# Fitting a nanobody to a DUF2795 protein

How do you grip a surface that mixes charges, greasy side chains and bare backbone? This site, on a DUF2795 domain-containing protein from a Chloroflexota bacterium, has all three, and a binder must make up for any water it strips from the polar groups.

The target: MLPRAEPKDWEEILELLEFPASLSEIMKRARDIGGIDHEVHEIIGRLPRDRYDSLEDFLKDIRKTYLADGIAPDKFPV

The starting nanobody: DVQLQESGGGLVQAGGSLRLSCAASGSTAGIKVMGWWRQAPGKEREFVARINRAGKTKLADSVKGRFTISIDSAENTLALQMNRLKPEDTAVYYCFAISRTTYWGQGTQVTVSS

The two are predicted to dock like this:
């Protein structure tokens, strides 16, 4: 199973995030940027924590979400 | 503490062209992305185009091939060149800038008549 979003699709939002950040702030940034991939929006909306202290923590939860969706680790776009 | 001033809107016949400008002033050094959204009457806002500091652009599918986004870094002036305009391009166009937060311009009306 492969993700629809590619690494470049994630980079568009990741390069604009500053941490620490709440999930609501991250979601607002993704909405304000415009043109962000639908899968990126969908994954961010399903993340389990309401606050992330670092990029590493944010990426870790994204990878866990992909894993739970059946994506193999060597296919993660992040 | 970023101020955005739009200009260049107006009335144009279908098939025509317009060039929108957005001047940024204030604390502009932290701006990472600038771009345009638009809103037609009774519709939700629609992403149009954005450009980052490296010059990397993204355009909505509905305007690809017709619109070009650019920035004059010396003047912190964003431009949107709109060619082959269609009546469905009629909207208020909003400039935006992303730094620590998102800043919006006041909007400029673009009206495309058939």
């Amino acid at each position: 199973m492969l993700p629809r979003a590619e690494p470049k699709d994630w980079e568009e939002i990741l390069e604009l995030l500053e941490f620490p950040a709440s999930l609501s702030e991250i979601m607002k940034r993704a909405r304000d940027i415009g043109g962000i991939d639908h899968e990126v929006h969908e994954i961010i909306g399903r993340l389990p924590r309401d606050r992330y202290d670092s990029l590493e923590d944010f990426l870790k939860d994204i990878r866990k979400t992909y894993l739970a969706d059946g994506i193999a680790p060597d296919k993660f776009p992040v | 503490d970023v101020q955005l001033q739009e200009s260049g809107g107006g009335l144009v016949q279908a098939g025509g062209s317009l060039r929108l400008s957005c001047a940024a002033s204030g604390s502009t050094a932290g701006i990472k992305v600038m771009g345009w959204w638009r809103q037609a009457p009774g519709k939700e806002r629609e992403f149009v185009a954005r450009i980052n500091r490296a010059g990397k652009t993204k355009l909505a599918d509905s305007v690809k091939g017709r619109f070009t986004i650019s920035i004059d870094s010396a003047e912190n002036t964003l431009a949107l060149q709109m060619n082959r305009l269609k009546p469905e391009d009629t909207a208020v166009y909003y400039c935006f800038a992303i730094s620590r937060t998102t800043y919006w311009g006041q909007g400029t009306q673009v009206t495309v008549s058939s």

Numbering runs sequentially along each chain, with no antibody scheme. All structures and binding changes here are computed predictions, not observations.

The target's helices present acidic D9, E12, E15 and D32, basic R29 and R31, and hydrophobic L16 and I33, next to a loop of G34, G35 and I36. The nanobody starts with CDR1 on L16, CDR2 at E12 and the loop, framework W37 and F47 against the glycines, and CDR3 across R29, D32 and I33. Every mutation is in the nanobody, and each mutant is built on, and compared with, the best design so far.

1. Would K58A help or hurt the interaction? Result: it is predicted to hurt. In CDR2, K58 forms a salt bridge with the target's E12, lies against G35 and hydrogen-bonds to its backbone. Alanine, short and uncharged, keeps none of this, which probably explains the loss.

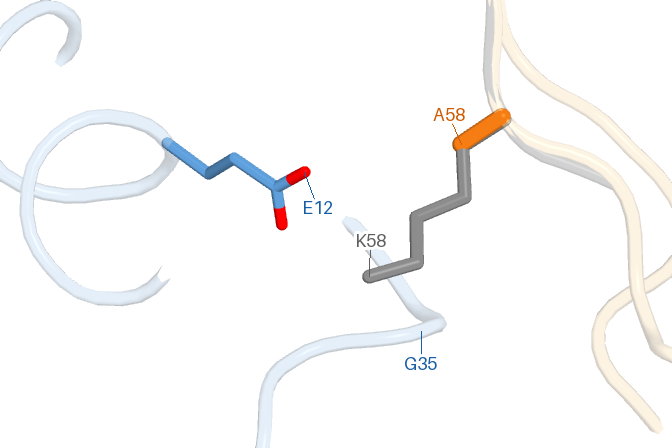
K58A near the target's E12 and G35, with the old side chain gray, the new one orange and target residues blue. Here and below, any dashes link polar atoms that lie close in one sampled model; some don't hold up in repeat predictions, and the text doesn't count them.

2. Is V33F/R50F/T101D a favourable change? Result: no, it is predicted to be very unfavourable. Beforehand, CDR1's V33 rests on the target's L16, and CDR3's T101 grazes R29. CDR2's R50 pairs with E12, leans on I33 and hydrogen-bonds to the G34 backbone, polar roles that phenylalanine cannot fill. The mutant has no reliable modelled placement, so its contacts cannot tell us which mutation is responsible.

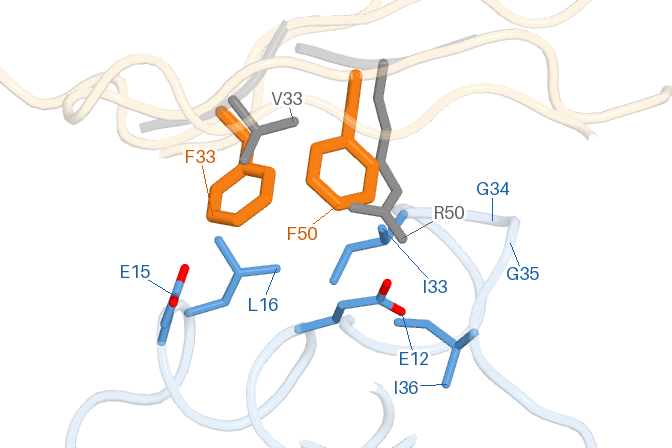
R50F and V33F with the target's E12, L16, I33 and the G34 loop.

3. Does T28V make a better binder? Result: no, it is predicted to be about the same. This CDR1 position has no lasting contact with the target as either residue, so swapping a hydroxyl for a methyl seems to matter little.

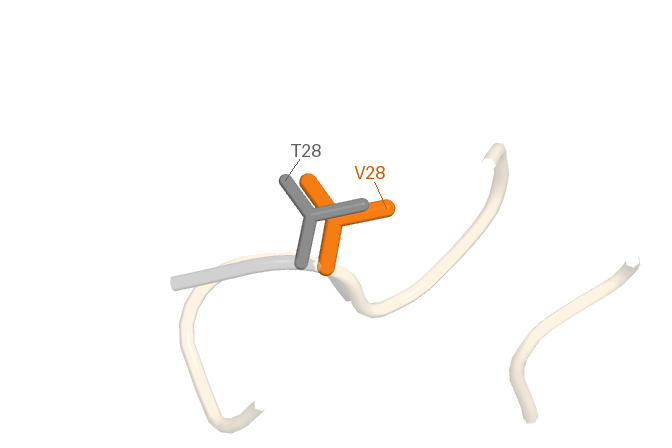
T28V, with no target residue near enough to draw.

4. Is K58R at least as good as the best design so far? Result: no, it is predicted to fall short. Arginine keeps the hydrogen bond to the target's G35 backbone but loses the packing there and the E12 salt bridge. Positive charge alone is apparently not enough, and the shape of the side chain may matter too.

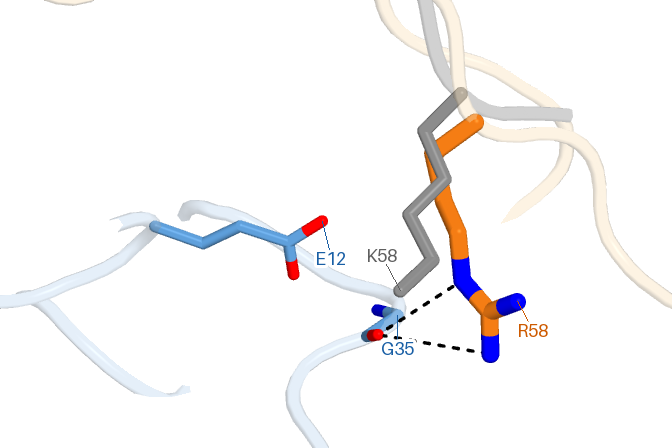
K58R beside the target's E12 and G35.

5. Would A29S/S99A/T101E help or hurt? Result: neither, by prediction. Position 29 in CDR1 stays clear of the target. In CDR3, residue 99 bonds to the target's R29 through its backbone, which alanine does just as serine did. E101 could in principle pair with R29, but only brushes it, as threonine did.

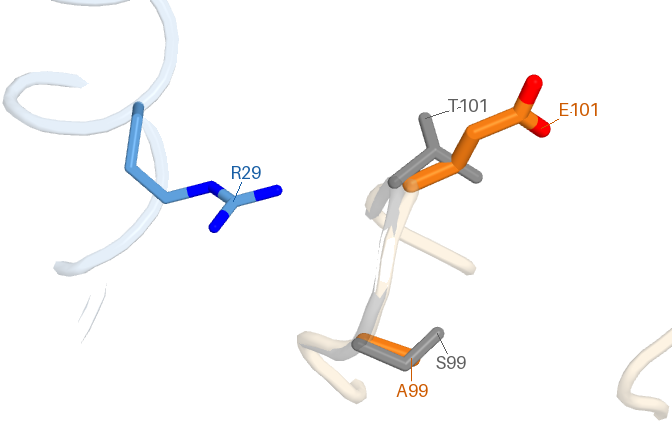
S99A and T101E around the target's R29.

6. Is F96L a favourable change? Result: yes, it is predicted to be favourable, and it becomes the best design so far. In CDR3, F96 packs against the target's I33, whereas leucine only skims D32. Framework W37 also loses its hydrogen bond to the D32 backbone. The contacts do not explain this gain.

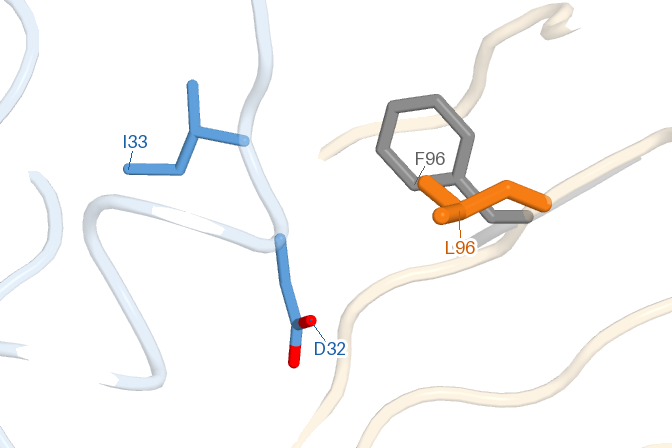
F96L next to the target's D32 and I33.

7. Does K56E/L96Y/T101N make a better binder? Result: yes, it is predicted to, and all three mutations carry forward. Tyrosine restores packing on the target's I33 and hydrogen-bonds to its backbone, a natural fit where a greasy side chain adjoins an exposed peptide group. CDR2's position 56 has no steady contact before or after, N101 just reaches R29, and the nanobody's I98 stops packing on D32. The tyrosine is a tempting explanation, but it is not tested alone.

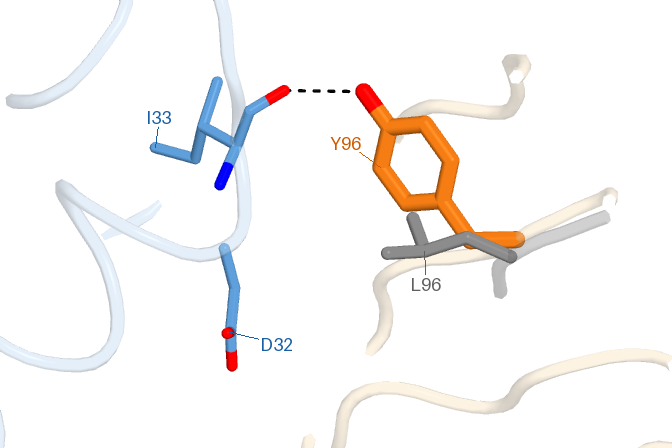
L96Y with the target's D32 and I33.

8. Does R50S/Y96Q/S99N at least match the best design so far? Result: no, it is predicted to fall far short. Serine loses all of R50's contacts with the target's E12, I33 and G34. Q96 trades I33 for a hydrogen bond to the D32 backbone, and N99 loses the backbone bond to R29. CDR1 also gives up its K32 salt bridge to E18 and its V33 packing on L16. New contacts from I98 to L16 and T102 to R29 apparently cannot compensate.

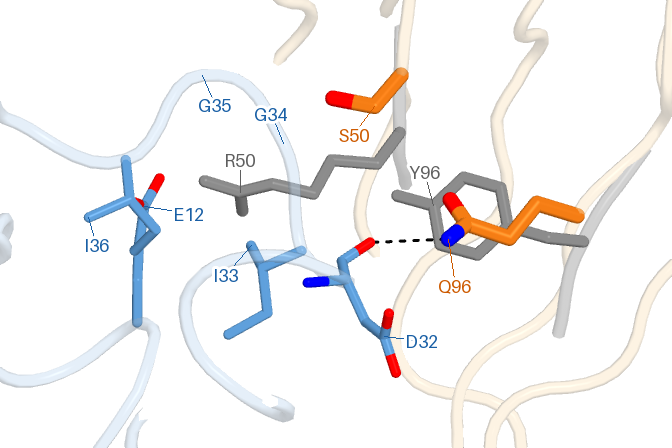
R50S and Y96Q facing the target's E12, D32, I33 and the G34 loop.

9. Would R50K/Y96W/I98L help or hurt? Result: it is predicted to hurt badly. Lysine keeps the bonds to the target's E12 and G34 but no longer packs on I33. Tryptophan packs on I33 without tyrosine's hydrogen bond, and CDR3's L98 adds L16 to its R29 and I33 contacts. Elsewhere, K32 lets go of E18, and T102 of D32. Similar residues, swapped together, can evidently disturb the fit.

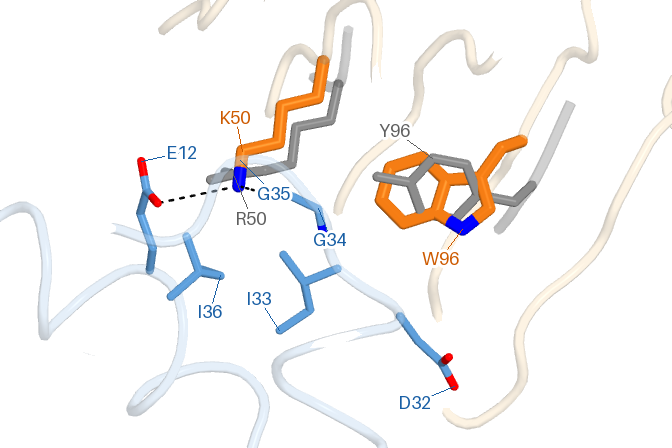
R50K and Y96W with the target's E12, D32, I33 and the G34 loop.

10. Is G30L/R53N/Y96F a favourable change? Result: no, it is predicted to be unfavourable. Positions 30 in CDR1 and 53 in CDR2 stay off the target. Phenylalanine still packs on I33 but lacks the hydroxyl that bonds to its backbone. That suggests the hydroxyl is useful, though the other mutations could affect loop shape.

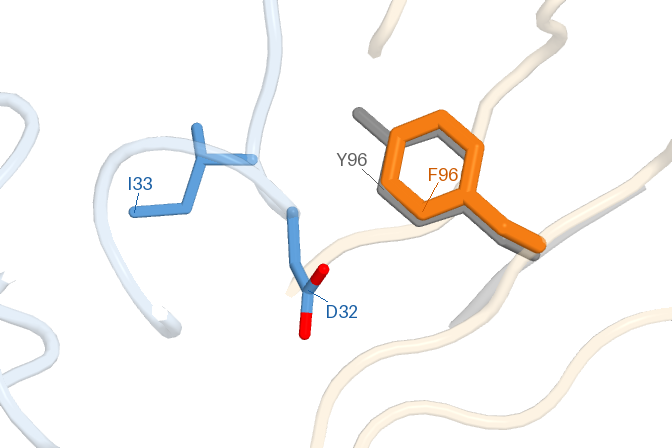
Y96F beside the target's D32 and I33.

11. Does N101T make a better binder? Result: no, it is predicted to make no real difference. Both residues only graze the target's R29. This reversal suggests that T101N contributed little to mutant 7.

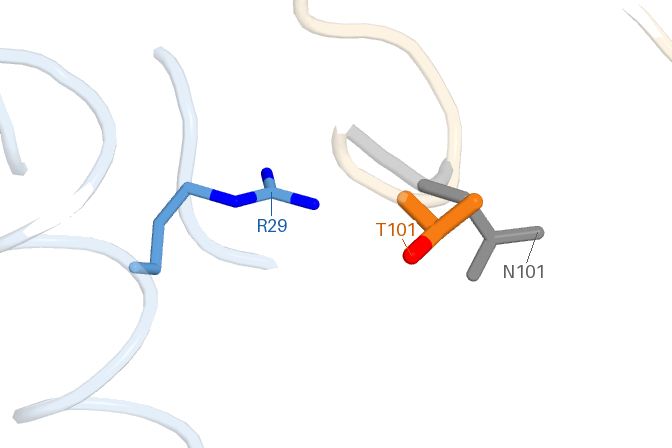
N101T near the target's R29.

12. Is T28V/S99A/T102R at least as good as the best design so far? Result: yes, it is predicted to surpass it, and all three mutations carry forward. In CDR3, T102 hydrogen-bonds to and packs on the target's D32. Arginine keeps the packing, bonds to the D32 backbone and adds a salt bridge with its carboxylate. V28 remains clear, and A99 keeps its backbone bond to R29. Elsewhere, I98 regains D32, K32 loses E18, and K58 leaves G35 to pair with D9 as well as E12. The earlier neutral mutants containing T28V or S99A hint at the arginine, without isolating it.

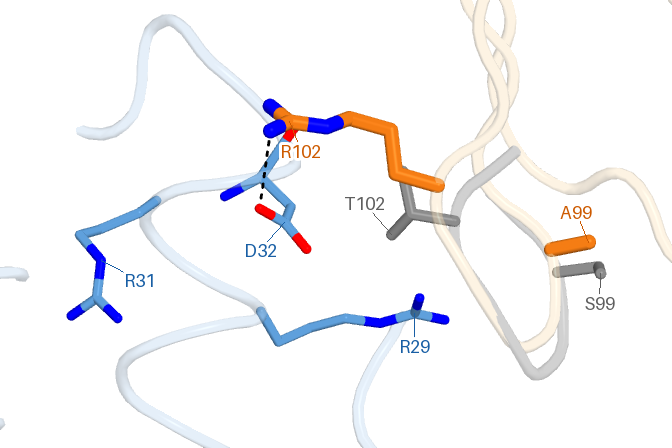
T102R and S99A with the target's R29, R31 and D32.

13. Would K32N/A99R/N101S help or hurt? Result: it is predicted to hurt. N32 packs on the target's L16 as lysine did, and position 101 still just brushes R29. R99 loses the backbone bond to R29 and puts a positive charge near it, a plausible but unproven cause.

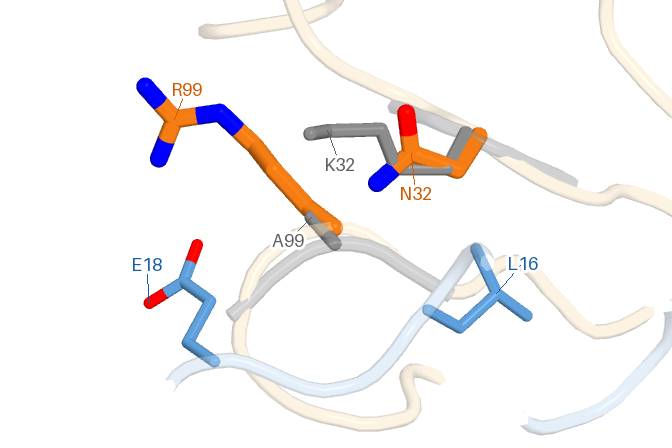
K32N and A99R, with the target's L16 and E18 drawn.

14. Is R50H/Y96S/I98V a favourable change? Result: no, it is predicted to be very unfavourable. Histidine bonds to the backbone of the target's I33 and G34 but loses the E12 salt bridge. S96 loses steady contact, V98 only skims R29, D32 and I33, and K58 shifts from D9 back to G35. All three side chains shrink and stop packing on I33, which probably leaves it poorly covered.

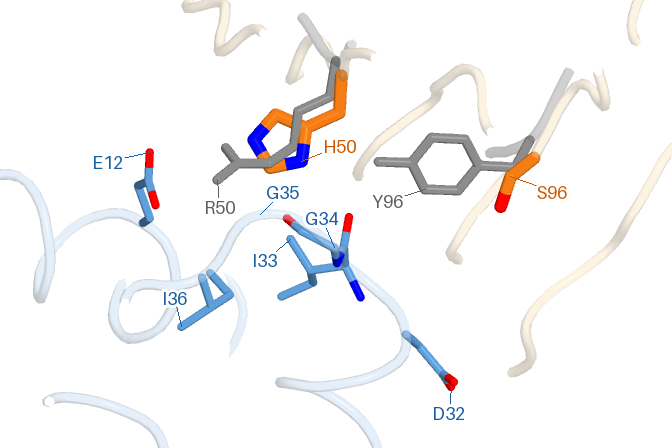
R50H and Y96S opposite the target's E12, D32, I33 and the G34 loop.

15. Does V33P/Y96M/R102S make a better binder? Result: no, it is predicted to be a worse one. Proline keeps contact with the target's L16, but methionine only grazes D32 and I33, without tyrosine's hydrogen bond. S102 still bonds to and packs on D32, minus the salt bridge. K58 trades D9 for G35, and I98 picks up R29. The weaker hold on D32 and I33 is a likely cost.

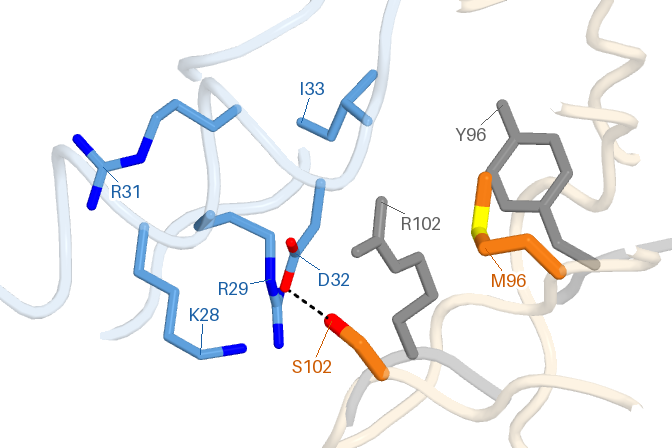
R102S and Y96M with the target's R29, R31, D32 and I33.

16. Does K58Y at least match the best design so far? Result: no, it is predicted to fall short. Tyrosine rests on the target's G35 but gives up the salt bridges to D9 and E12. A neutral ring seems a poor substitute for lysine beside these acids.

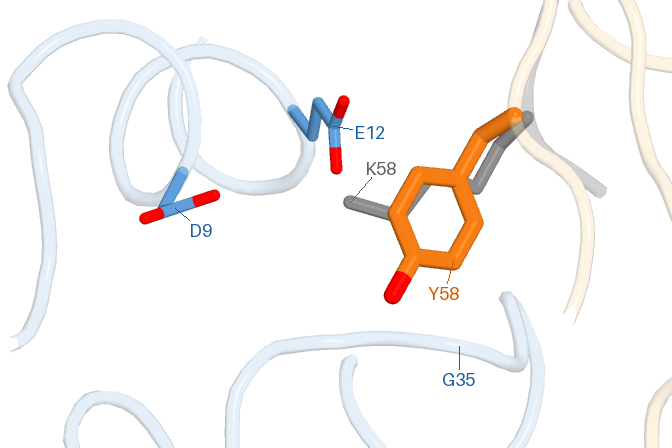
K58Y near the target's D9, E12 and G35.

17. Would K58H/R100W/R102N help or hurt? Result: it is predicted to hurt badly. H58 barely reaches the target's E12 and G35. In CDR3, W100 packs on E18 and loses the backbone bond to R29. N102 hydrogen-bonds to R29 and D32 but cannot form a salt bridge. I98 leaves I33, while K32 regains E18. Losing charge pairs in both CDR2 and CDR3 probably outweighs the new contacts.

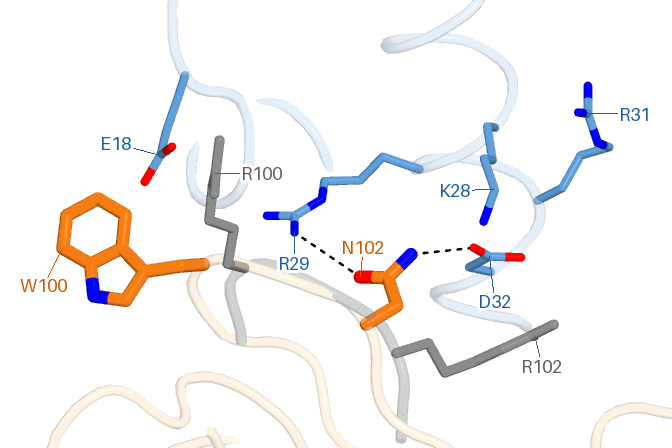
R102N and R100W with the target's E18, R29 and D32.

18. Is K58R/R100Y/R102K a favourable change? Result: no, it is predicted to be unfavourable. This time R58 keeps the salt bridges to the target's D9 and E12. Y100 loses the backbone bond to R29, however, and K102 retains packing and a backbone bond at D32 without the salt bridge. These CDR3 losses may be the cause, though K58R also fared worse alone.

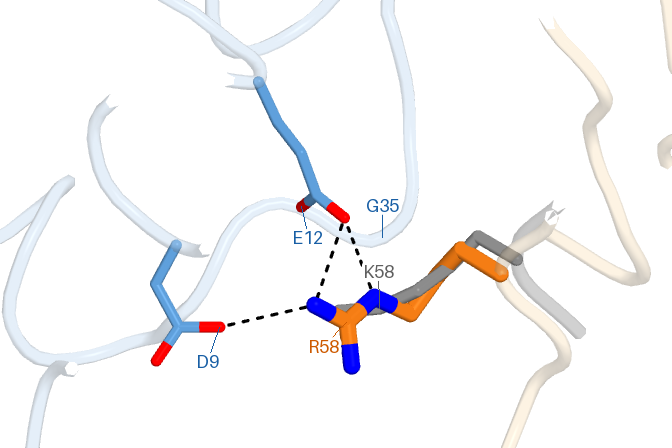
K58R with the target's D9, E12 and G35.

19. Does N52D/Y96R/R102S make a better binder? Result: no, it is predicted to be a worse one. In CDR2, D52 loses asparagine's slight touch on the target's E15, perhaps through repulsion. R96 takes over the D32 salt bridge that S102 cannot make, but abandons I33. I98 also leaves I33, and R100 loses its bond to R29. Relocating the charge apparently does not pay for these losses.

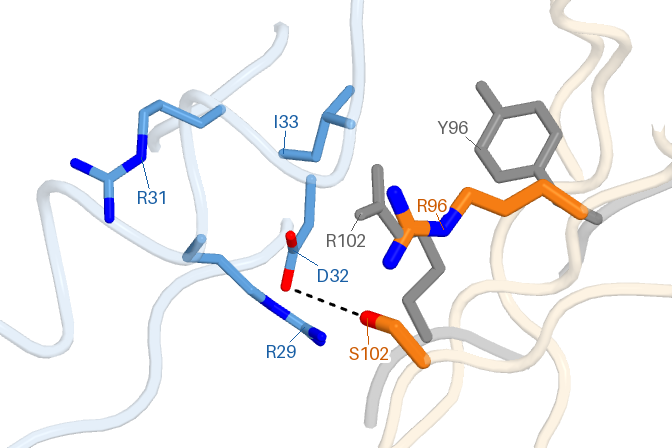
R102S and Y96R around the target's R29, D32 and I33.

The best design overall is mutant 12, which differs from the start by T28V/K56E/F96Y/S99A/T101N/T102R. It is predicted to bind far better than the starting nanobody, with a confidently modelled interface.

Its sequence: DVQLQESGGGLVQAGGSLRLSCAASGSVAGIKVMGWWRQAPGKEREFVARINRAGETKLADSVKGRFTISIDSAENTLALQMNRLKPEDTAVYYCYAIARNRYWGQGTQVTVSS

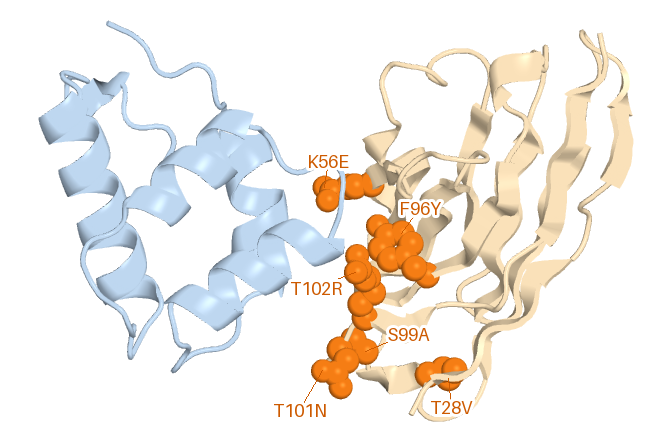
The final complex, with the target pale blue, the nanobody pale orange and the side chains that differ from the start as orange spheres.

So what does this target want? The predictions favor positive side chains that reach its acids: the nanobody's K58 for D9 and E12, R50 for E12, and R102 for D32. The evidence is cleanest at 58, where alanine, arginine and tyrosine each do worse alone. Every mutant that replaces R50 is predicted to be far worse, although all carry other mutations.

The predictions also favor covering the target's I33 with R50, I98 and a tyrosine at 96 that can bond to the backbone. Ring packing alone is not the whole story, since leucine beats phenylalanine there. The nanobody's K32 and V33 cover L16, W37 and F47 lie on the glycine loop, and the backbone at 99 and 100 holds R29, with alanine or serine sufficing at 99. Positions 28 and 101 look tolerant. E56 sits close to the like-charged E15, so its presence is no evidence that an acid belongs there.

The things to avoid, by these predictions, are shrinking the side chains around I33, disturbing the CDR3 backbone at R29, and assuming that lysine and arginine are interchangeable.